# Reading an antibody interface, one candidate at a time

The starting design is an antibody Fv set against a largely helical patch of a VRR-NUC domain-containing protein from Moraxella. Its heavy chain (HC) and light chain (LC) are numbered sequentially, not by an antibody convention.

Target: MSEDSEQKAIISWARWQPLFDLGMAGMIADYLHHSPNGGARSGREGANFKRMGTKAGFPDLFLFIPHGGYHGLFIELKAPKGKTKDGKHKQAGKVSELQQAMIDRLNAQGYKAVVAYGATGAIDEIKAYLGINEV

Starting design: VH: QVQLQQSGAELVRAGSSVKMSCKASGYTLTRSILNWVKQRPGQGLEWIGYIVTGPGYTSYNEKFKGKTTLTVDRSSSTAYMQLRSLTSEDAAVYFCARLPSRRRKGSAFDLDSWGQGTTLTVSS VL: DIQMTQTTSSLSASLGDRVTISCRASQDVYKFVNWYQQKPDGTVKLLIYYAKNLESGVPSRFSGSGSGTDYSLTISNLEHEDIATYFCQQPFDDVITFGGGTKLEIK

Structure prediction before any mutation:
């Protein structure tokens, strides 16, 4: 599965996860933001976003719920290991130097910033961050 | 054990309204999401909407907005669905079903407990 | 809305058989497919979630598979209690849709 496919799986899961056990209204998905980073862009578009303050390596997901002494949870999502459509093995995605540097900066500022592999990894990090169990 | 007990069959005139019930037991009603599903003979199942039974928030399939109202009475652990302006198209079996608070990958809209269904017949 | 199509509306099989029920989504649903069993008395039970995961308490003779737009439910060692109608359902989109159902009869 691609990173995009895994992210869609995270959002579909989060849409149906109520927060009333934490005393909050709504669902996890209501507080889980996707930063639409990257994608194919012209050099002119890329330069404009940089002038507007877009940060290279910024994590894909932000859970804007302060919890456990942290200001929020950032997740850099990477594709898990898997197979291609024709049965060949696919390696897990890799964290770039820019991505690691941003993760380090976020952690230093009192956020929790992590790398997660696939939807399962990201869901586990969200559950651990919120301290929630299955019911 | 989780149980959802629905009210009995209804025979109602076209143009009028009906209100059916779904009584929950074996779990804390206010910590769940309760869904309603329509089944017409020879048709599939249609999702109507849900109510978050604690705060009372509702969400409806657009097809059923204006047709349905979902409510809950917390003191009796009973959810209600009202259908208005009945036509022959509303004649169906209606189910209530629980959406559990599951936290694992793929736990999206997995309705784990269903009521027995309420049959609605609409007379002209 | 995402349409879920079960082209086989009814299926007849013998005790002990292995049967496969198919479900096709109108677009990729990324393995977000659930399967439900509706017994003749009308009672409904969740069998499979996320294409292949067996719900607790469901016999292991039930299994699910598929990806993309094509999904299936397989019942091995068919038993009399498996007489039911089987529905697929996609929870991927914010409008939930079900297949039309496949009625299983045992001859």
């Amino acid at each position: 599965m691609s990173e995009d496919s895994e992210q869609k799986a995270i959002i579909s899961w989060a849409r149906w996860q109520p927060l009333f056990d934490l005393g909050m209204a709504g669902m996890i998905a209501d507080y889980l933001h996707h930063s639409p980073n990257g994608g194919a862009r012209s050099g002119r578009e890329g330069a404009n976003f940089k002038r507007m303050g877009t940060k290279a390596g910024f994590p894909d997901l932000f859970l804007f719920i302060p919890h456990g002494g942290y200001h929020g949870l950032f997740i850099e999502l990477k594709a898990p290991k898997g197979k291609t459509k024709d049965g060949k093995h696919k390696q897990a995605g890799k964290v770039s130097e820019l991505q690691q540097a941003m993760i380090d900066r976020l952690n230093a500022q009192g956020y929790k910033a992590v790398v997660a592999y696939g939807a399962t990894g990201a869901i586990d990090e969200i559950k651990a961050y919120l301290g929630i169990n299955e019911v | 054990q989780v149980q959802l007990q629905q009210s009995g069959a209804e025979l109602v005139r076209a143009g009028s309204s009906v209100k059916m019930s779904c009584k929950a037991s074996g779990y804390t009603l206010t910590r769940s999401i309760l869904n309603w599903v329509k089944q017409r003979p020879g048709q599939g199942l249609e999702w109507i909407g849900y109510i978050v039974t604690g705060p009372g928030y509702t969400s409806y399939n657009e097809k059923f907005k204006g047709k349905t109202t979902l409510t809950v009475d917390r003191s009796s652990s009973t959810a209600y669905m009202q259908l208005r302006s009945l036509t022959s198209e509303d004649a169906a079996v209606y189910f209530c079903a629980r959406l559990p608070s599951r936290r694992r990958k793929g736990s999206a809209f997995d309705l784990d407990s269903w009521g027995q269904g309420t049959t609605l017949t609409v007379s002209s | 809305d995402i349409q879920m199509t079960q082209t086989t509306s009814s299926l007849s099989a013998s005790l002990g058989d292995r049967v496969t029920i198919s479900c096709r989504a109108s677009q990729d649903v990324y393995k977000f497919v659930n399967w439900y069993q509706q017994k003749p008395d009308g009672t409904v039970k969740l069998l499979i979630y996320y294409a292949k995961n067996l719900e607790s308490g469901v016999p292991s003779r039930f299994s699910g598979s598929g990806s993309g737009t094509d999904y299936s439910l397989t019942i091995s060692n068919l038993e009399h209690e498996d007489i039911a109608t089987y529905f697929c359902q996609q929870p991927f989109d914010d409008v939930i849709t079900f297949g039309g159902g496949t009625k299983l009869e045992i001859k």

HC Tyr50, Leu99 and Phe109 and LC Ile96 gather around target Trp16. HC Arg31 and Val52 meet target Phe20, the third HC loop reaches toward target Lys127, and the LC rests along the helix from Ser5 to Arg15.

Every structure and binding change here is computed, and none has been observed experimentally. Each candidate is built on the incumbent, the best design so far, and compared with it.

## 1. HC Arg103Glu and Ser107Pro

HC Arg103 hydrogen-bonds to the backbone of target Pro18 and packs against Lys127, Ile132 and Glu134. HC Ser107 grazes target Trp13 and Gln17.

With these replacements, the binder is predicted to bind more avidly, and the candidate becomes the incumbent. The pose shifts: Glu103 has no steady partner, while Pro107 packs against target Ala9 and Ile123. Proline may stiffen the loop while covering nonpolar surface, though neither replacement is tested alone.

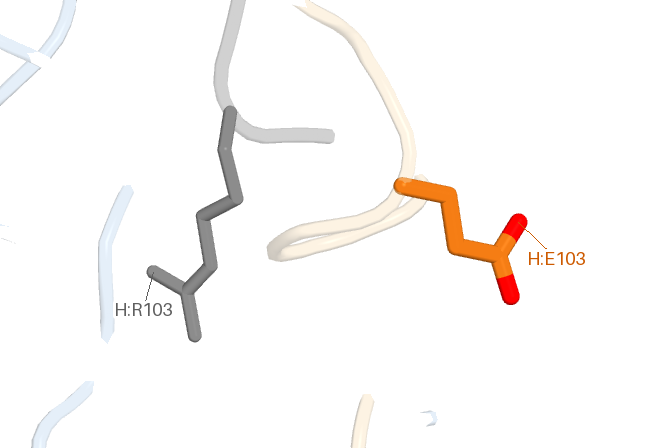
HC Arg103Glu, old binder laid onto the new pose, with the old side chain gray, the new orange, and no target residue (otherwise blue) near enough to draw. Throughout, dashed lines are the polar contacts of just the one model drawn; the text goes by what most predictions agree on, which may be fewer bonds.

## 2. HC Tyr50Phe and Gly106Leu

HC Tyr50 lies against target Trp16 and Met27, while HC Gly106 skims target Trp13, Thr120 and Ile123.

The computed effect on target binding: a probable large impairment. The incumbent stays. No reliable pose emerges, so contacts offer no explanation, but leucine may be too bulky for glycine's place.

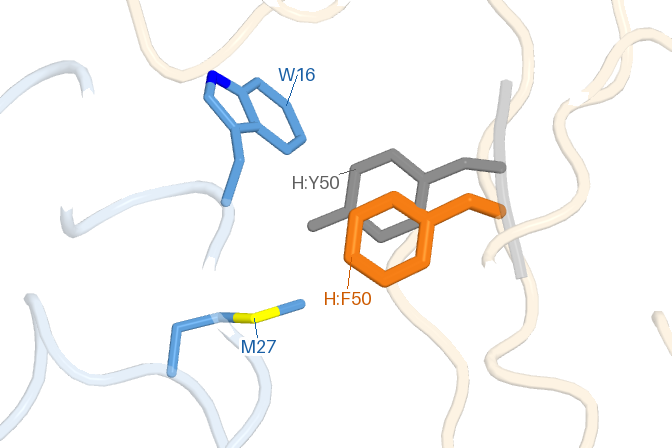
HC Tyr50Phe with target Trp16 and Met27.

## 3. HC Tyr50Pro and LC Asp94Ser

HC Tyr50 contacts target Trp16 and Met27, and LC Asp94 forms a salt bridge with target Arg15.

Our calculations indicate that the pair is roughly neutral toward complex formation, so it is not kept. Pro50 retains only Trp16, and Ser94 gives up the salt bridge. Neither the aromatic ring nor that charge pair appears essential.

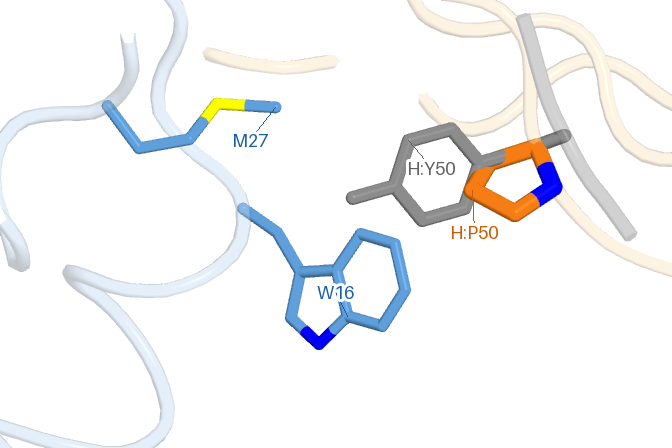
HC Tyr50Pro with target Trp16 and Met27.

## 4. HC Asn35Ser

HC Asn35 just brushes target Trp16.

The variant shows essentially unchanged predicted binding, and the incumbent stands. Ser35 has no lasting contact, and LC Asp94 loses its bridge to target Arg15, again suggesting that this bridge contributes little.

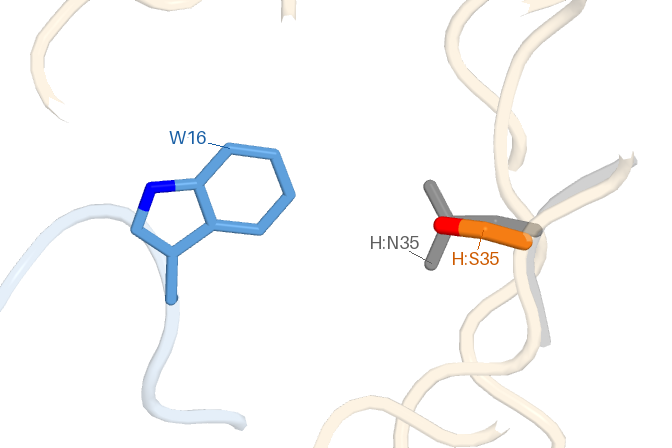
HC Asn35Ser with target Trp16.

## 5. HC Arg104Gly and LC Phe32Arg

The backbone of HC Arg104 hydrogen-bonds to target Lys127. LC Phe32 covers target Ala9 and Ser12.

With these replacements, the binder is expected to bind far less avidly, and both are dropped. The model cannot place it convincingly. Glycine could loosen the loop, or arginine could bring charge onto a surface unable to balance it.

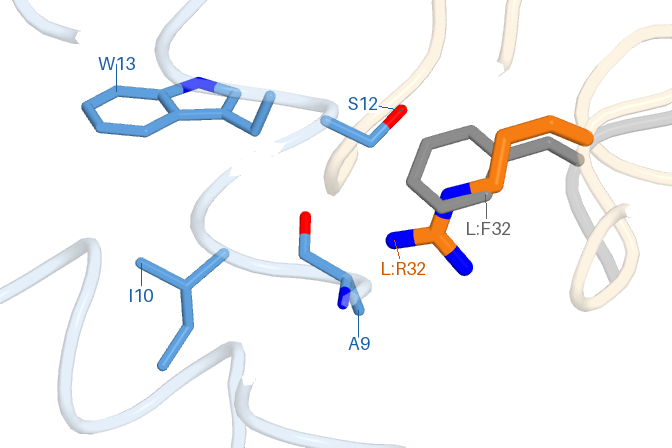
LC Phe32Arg with target Ala9, Ile10, Ser12 and Trp13.

## 6. HC Tyr50Ala and Gly106Pro

HC Tyr50 rests on target Trp16 and Met27, and HC Gly106 passes close to target Trp13, Thr120 and Ile123.

The modelled effect on target binding: a probable severe impairment, leaving the incumbent in place. The pose is uncertain. Since position 50 tolerated proline, suspicion falls on position 106, which may need glycine's small size or backbone freedom.

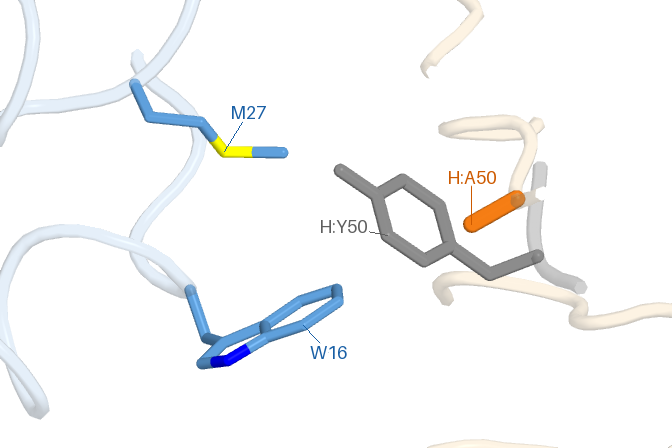
HC Tyr50Ala with target Trp16 and Met27.

## 7. HC Ser32Gly and Tyr50Phe

HC Ser32 lightly touches target Phe20, and HC Tyr50 packs against target Trp16 and Met27.

Our calculations indicate little effect on complex formation, and neither replacement is retained. Gly32 makes no steady contact, while Phe50 keeps both partners. The hydroxyl looks dispensable, which points to Gly106Leu as the trouble in candidate 2.

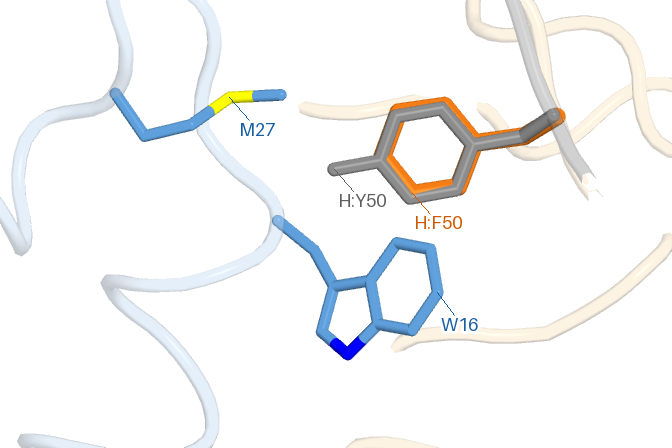
HC Tyr50Phe with target Trp16 and Met27.

## 8. HC Thr30Leu and LC Tyr30Asp

HC Thr30 sits against target Phe20. LC Tyr30 packs on target Ser5 and Lys8 and hydrogen-bonds to the latter.

The variant shows reduced predicted binding and is set aside. Without a trustworthy pose the cause stays open, though aspartate may be a poor substitute for a packing surface, even near a lysine.

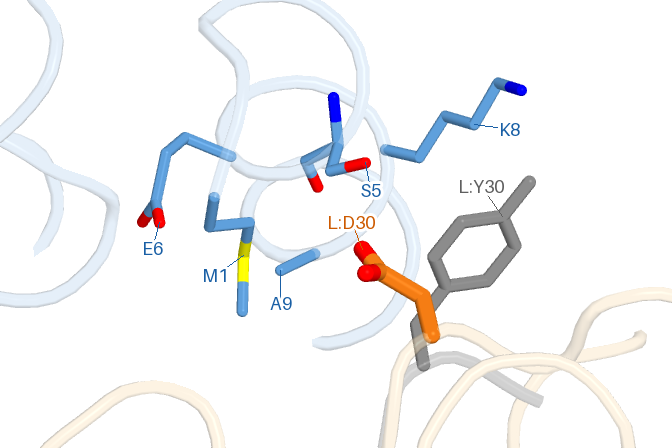
LC Tyr30Asp with target Met1, Ser5, Glu6, Lys8 and Ala9.

## 9. HC Gly54Ser and LC Tyr30Val

HC Gly54 barely reaches target Phe20, while LC Tyr30 meets target Ser5 and Lys8, hydrogen-bonding to the lysine.

With these replacements, the binder is predicted to bind more avidly, and this becomes the incumbent. Ser54 packs against Phe20, although HC Thr30 lets go of it. Val30 keeps both partners without the hydrogen bond, and LC Lys31 gains target Met1. Packing seems to matter more than that bond, but the credit cannot be divided between the replacements.

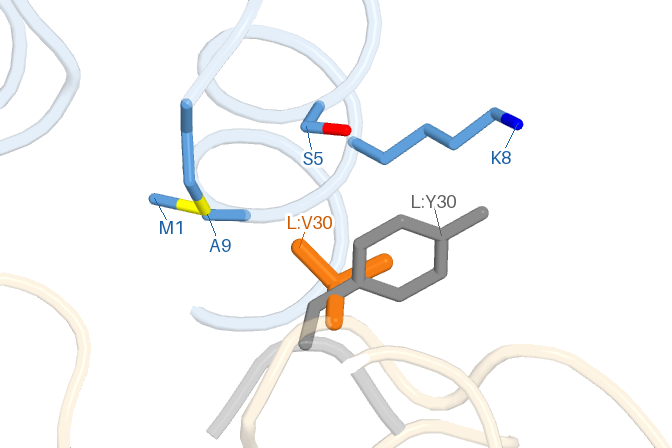
LC Tyr30Val with target Met1, Ser5, Lys8 and Ala9.

## 10. HC Lys105Gln and Phe109Tyr

HC Lys105 grazes target Glu134. HC Phe109 nestles against target Ser12, Trp13 and Trp16.

The computed effect on target binding: a probable impairment, so the incumbent remains. Gln105 has no stable partner, Tyr109 keeps only Trp16, and HC Leu99 loses that tryptophan. A new salt bridge from HC Glu103 to target Lys127 does not appear to compensate. The added hydroxyl may crowd a tight, nonpolar site.

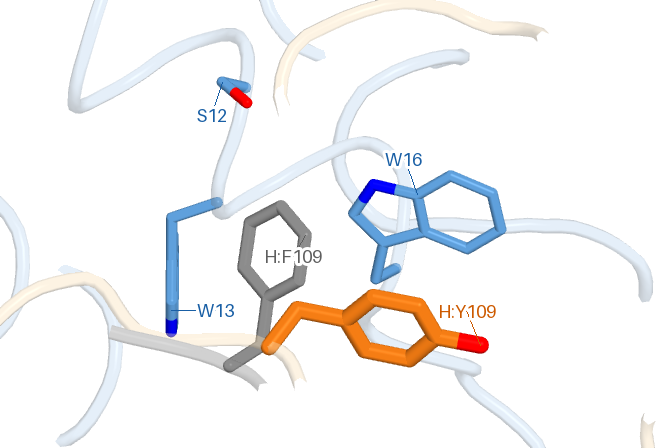
HC Phe109Tyr with target Ser12, Trp13 and Trp16.

## 11. HC Asn35Gln and LC Phe92Trp

HC Asn35 lies at the edge of target Trp16. LC Phe92 packs against target Lys8 and Ser12, and its backbone hydrogen-bonds to Ser12 and Arg15.

Our calculations indicate that the pair strongly disfavors complex formation, and it is discarded. No dependable pose results. Both side chains grow, so either might overfill its space.

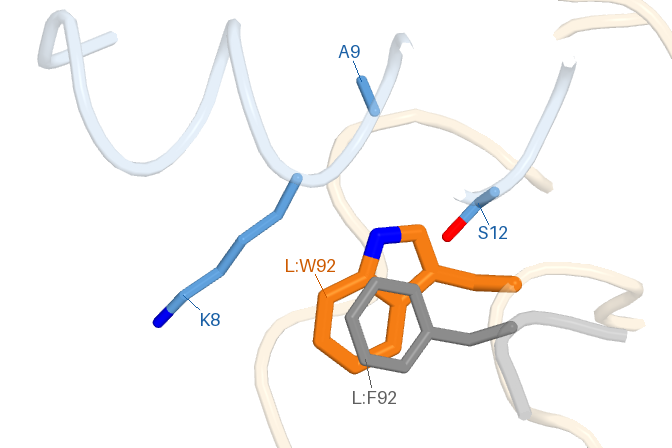
LC Phe92Trp with target Lys8, Ala9 and Ser12.

## 12. HC Ile33Tyr and Pro55Ala

HC Ile33 leans on target Trp16, and HC Pro55 on target Phe20.

The variant shows weaker predicted binding and is not adopted. Tyr33 trades packing on Trp16 for a hydrogen bond to its backbone and contact with target Pro18, while Ala55 still meets Phe20. Lost nonpolar cover or lost proline rigidity could be responsible.

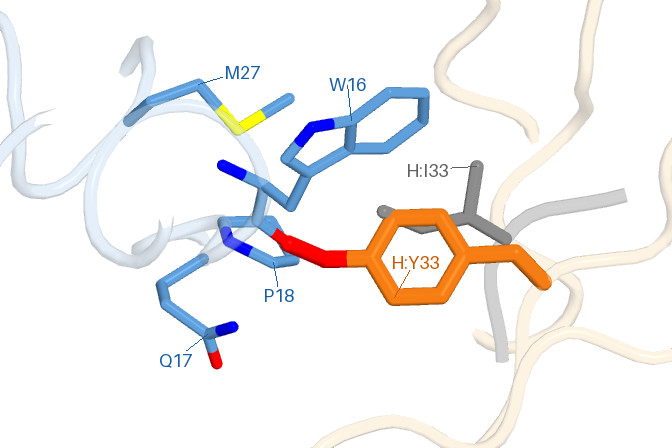
HC Ile33Tyr with target Trp16, Gln17, Pro18 and Met27.

## 13. HC Phe109Ile

HC Phe109 contacts target Ser12, Trp13 and Trp16.

With this replacement, the binder is expected to bind much more avidly, making it the new incumbent. Ile109 keeps both tryptophans and releases Ser12. No new contact explains the gain, but a smaller, branched hydrocarbon may fit more comfortably than a ring, consistent with the tyrosine result.

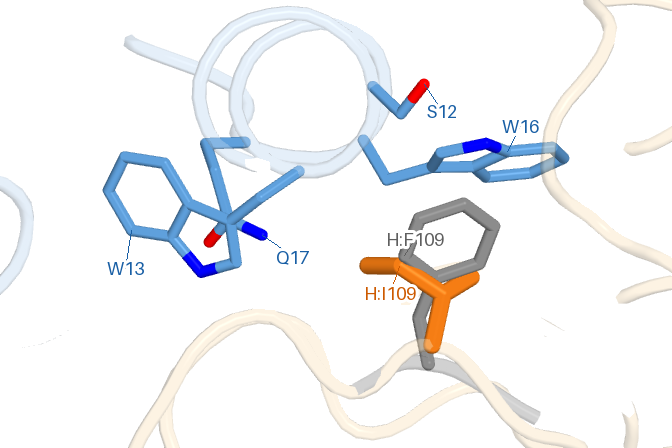
HC Phe109Ile with target Ser12, Trp13, Trp16 and Gln17.

## 14. LC Phe32Ala and Asp93Glu

LC Phe32 lies over target Ala9 and Ser12, and LC Asp93 brushes target Arg15.

The predicted effect on target binding: probably a wash, and the incumbent holds. Ala32 loses steady contact and Glu93 remains peripheral, while the LC Pro91 backbone gains a hydrogen bond to target Trp16. The ring seems expendable, so its loss alone is unlikely to explain candidate 5.

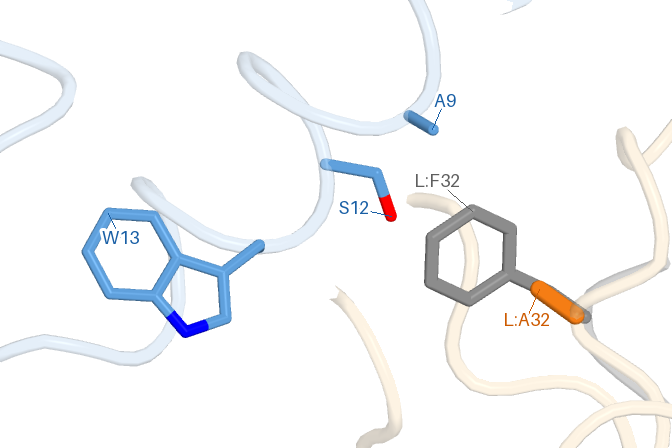
LC Phe32Ala with target Ala9, Ser12 and Trp13.

## 15. LC Phe92Asp

LC Phe92 rests its ring on target Lys8 and Ser12, with backbone hydrogen bonds to Ser12 and Arg15.

Our calculations indicate that this replacement disfavors complex formation, so phenylalanine stays. Asp92 preserves the backbone bonds and adds another hydrogen bond to Ser12, but loses the packing. Polar contact apparently cannot stand in for the ring.

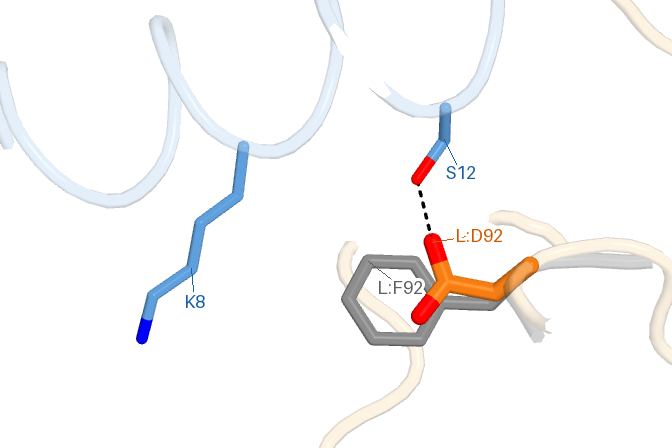
LC Phe92Asp with target Lys8 and Ser12.

## The resulting design and what the target wants

Candidate 13 is the best overall, with a confidently modelled interface and far better predicted binding than the start. It carries HC Gly54Ser, Arg103Glu, Ser107Pro and Phe109Ile, plus LC Tyr30Val.

Final design: VH: QVQLQQSGAELVRAGSSVKMSCKASGYTLTRSILNWVKQRPGQGLEWIGYIVTSPGYTSYNEKFKGKTTLTVDRSSSTAYMQLRSLTSEDAAVYFCARLPSRERKGPAIDLDSWGQGTTLTVSS VL: DIQMTQTTSSLSASLGDRVTISCRASQDVVKFVNWYQQKPDGTVKLLIYYAKNLESGVPSRFSGSGSGTDYSLTISNLEHEDIATYFCQQPFDDVITFGGGTKLEIK

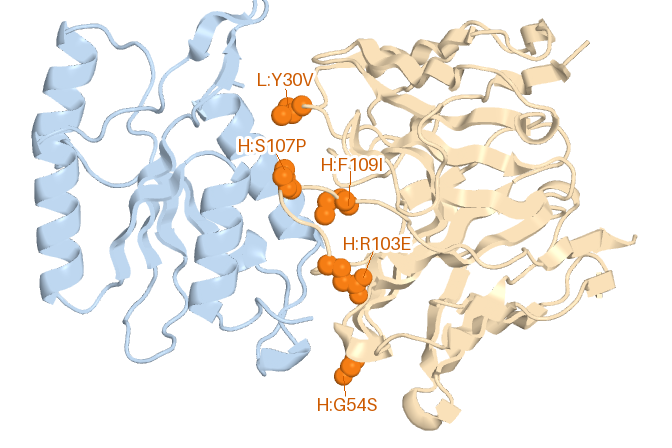
The final complex, target pale blue and binder pale orange, with side chains that differ from the start as orange spheres.

The predictions favor well-fitted nonpolar cover of target Trp13 and Trp16. The clearest preference is isoleucine over an aromatic ring at HC 109. HC Ile33, Leu99 and Tyr50 and LC Ile96 complete the packing around Trp16, with some latitude at HC 50. HC Val52, Pro55 and Tyr57 cover target Phe20, and HC Pro107 covers Ala9 and Ile123.

Along the target's first helix, the predictions favor phenylalanine at LC 92 and accept a compact valine at LC 30. Backbone hydrogen bonds from LC 92, HC 101 and HC 104 accompany this packing, as does a salt bridge from HC Arg102 to target Asp21. The bridge to target Arg15 appears optional.

The predictions argue against exchanging the LC 92 ring for aspartate. On the less certain evidence of paired replacements, they also discourage replacing HC Gly106, adding bulk at HC 33, HC 35, HC 109 or LC 92, and placing charge at LC 30 or LC 32.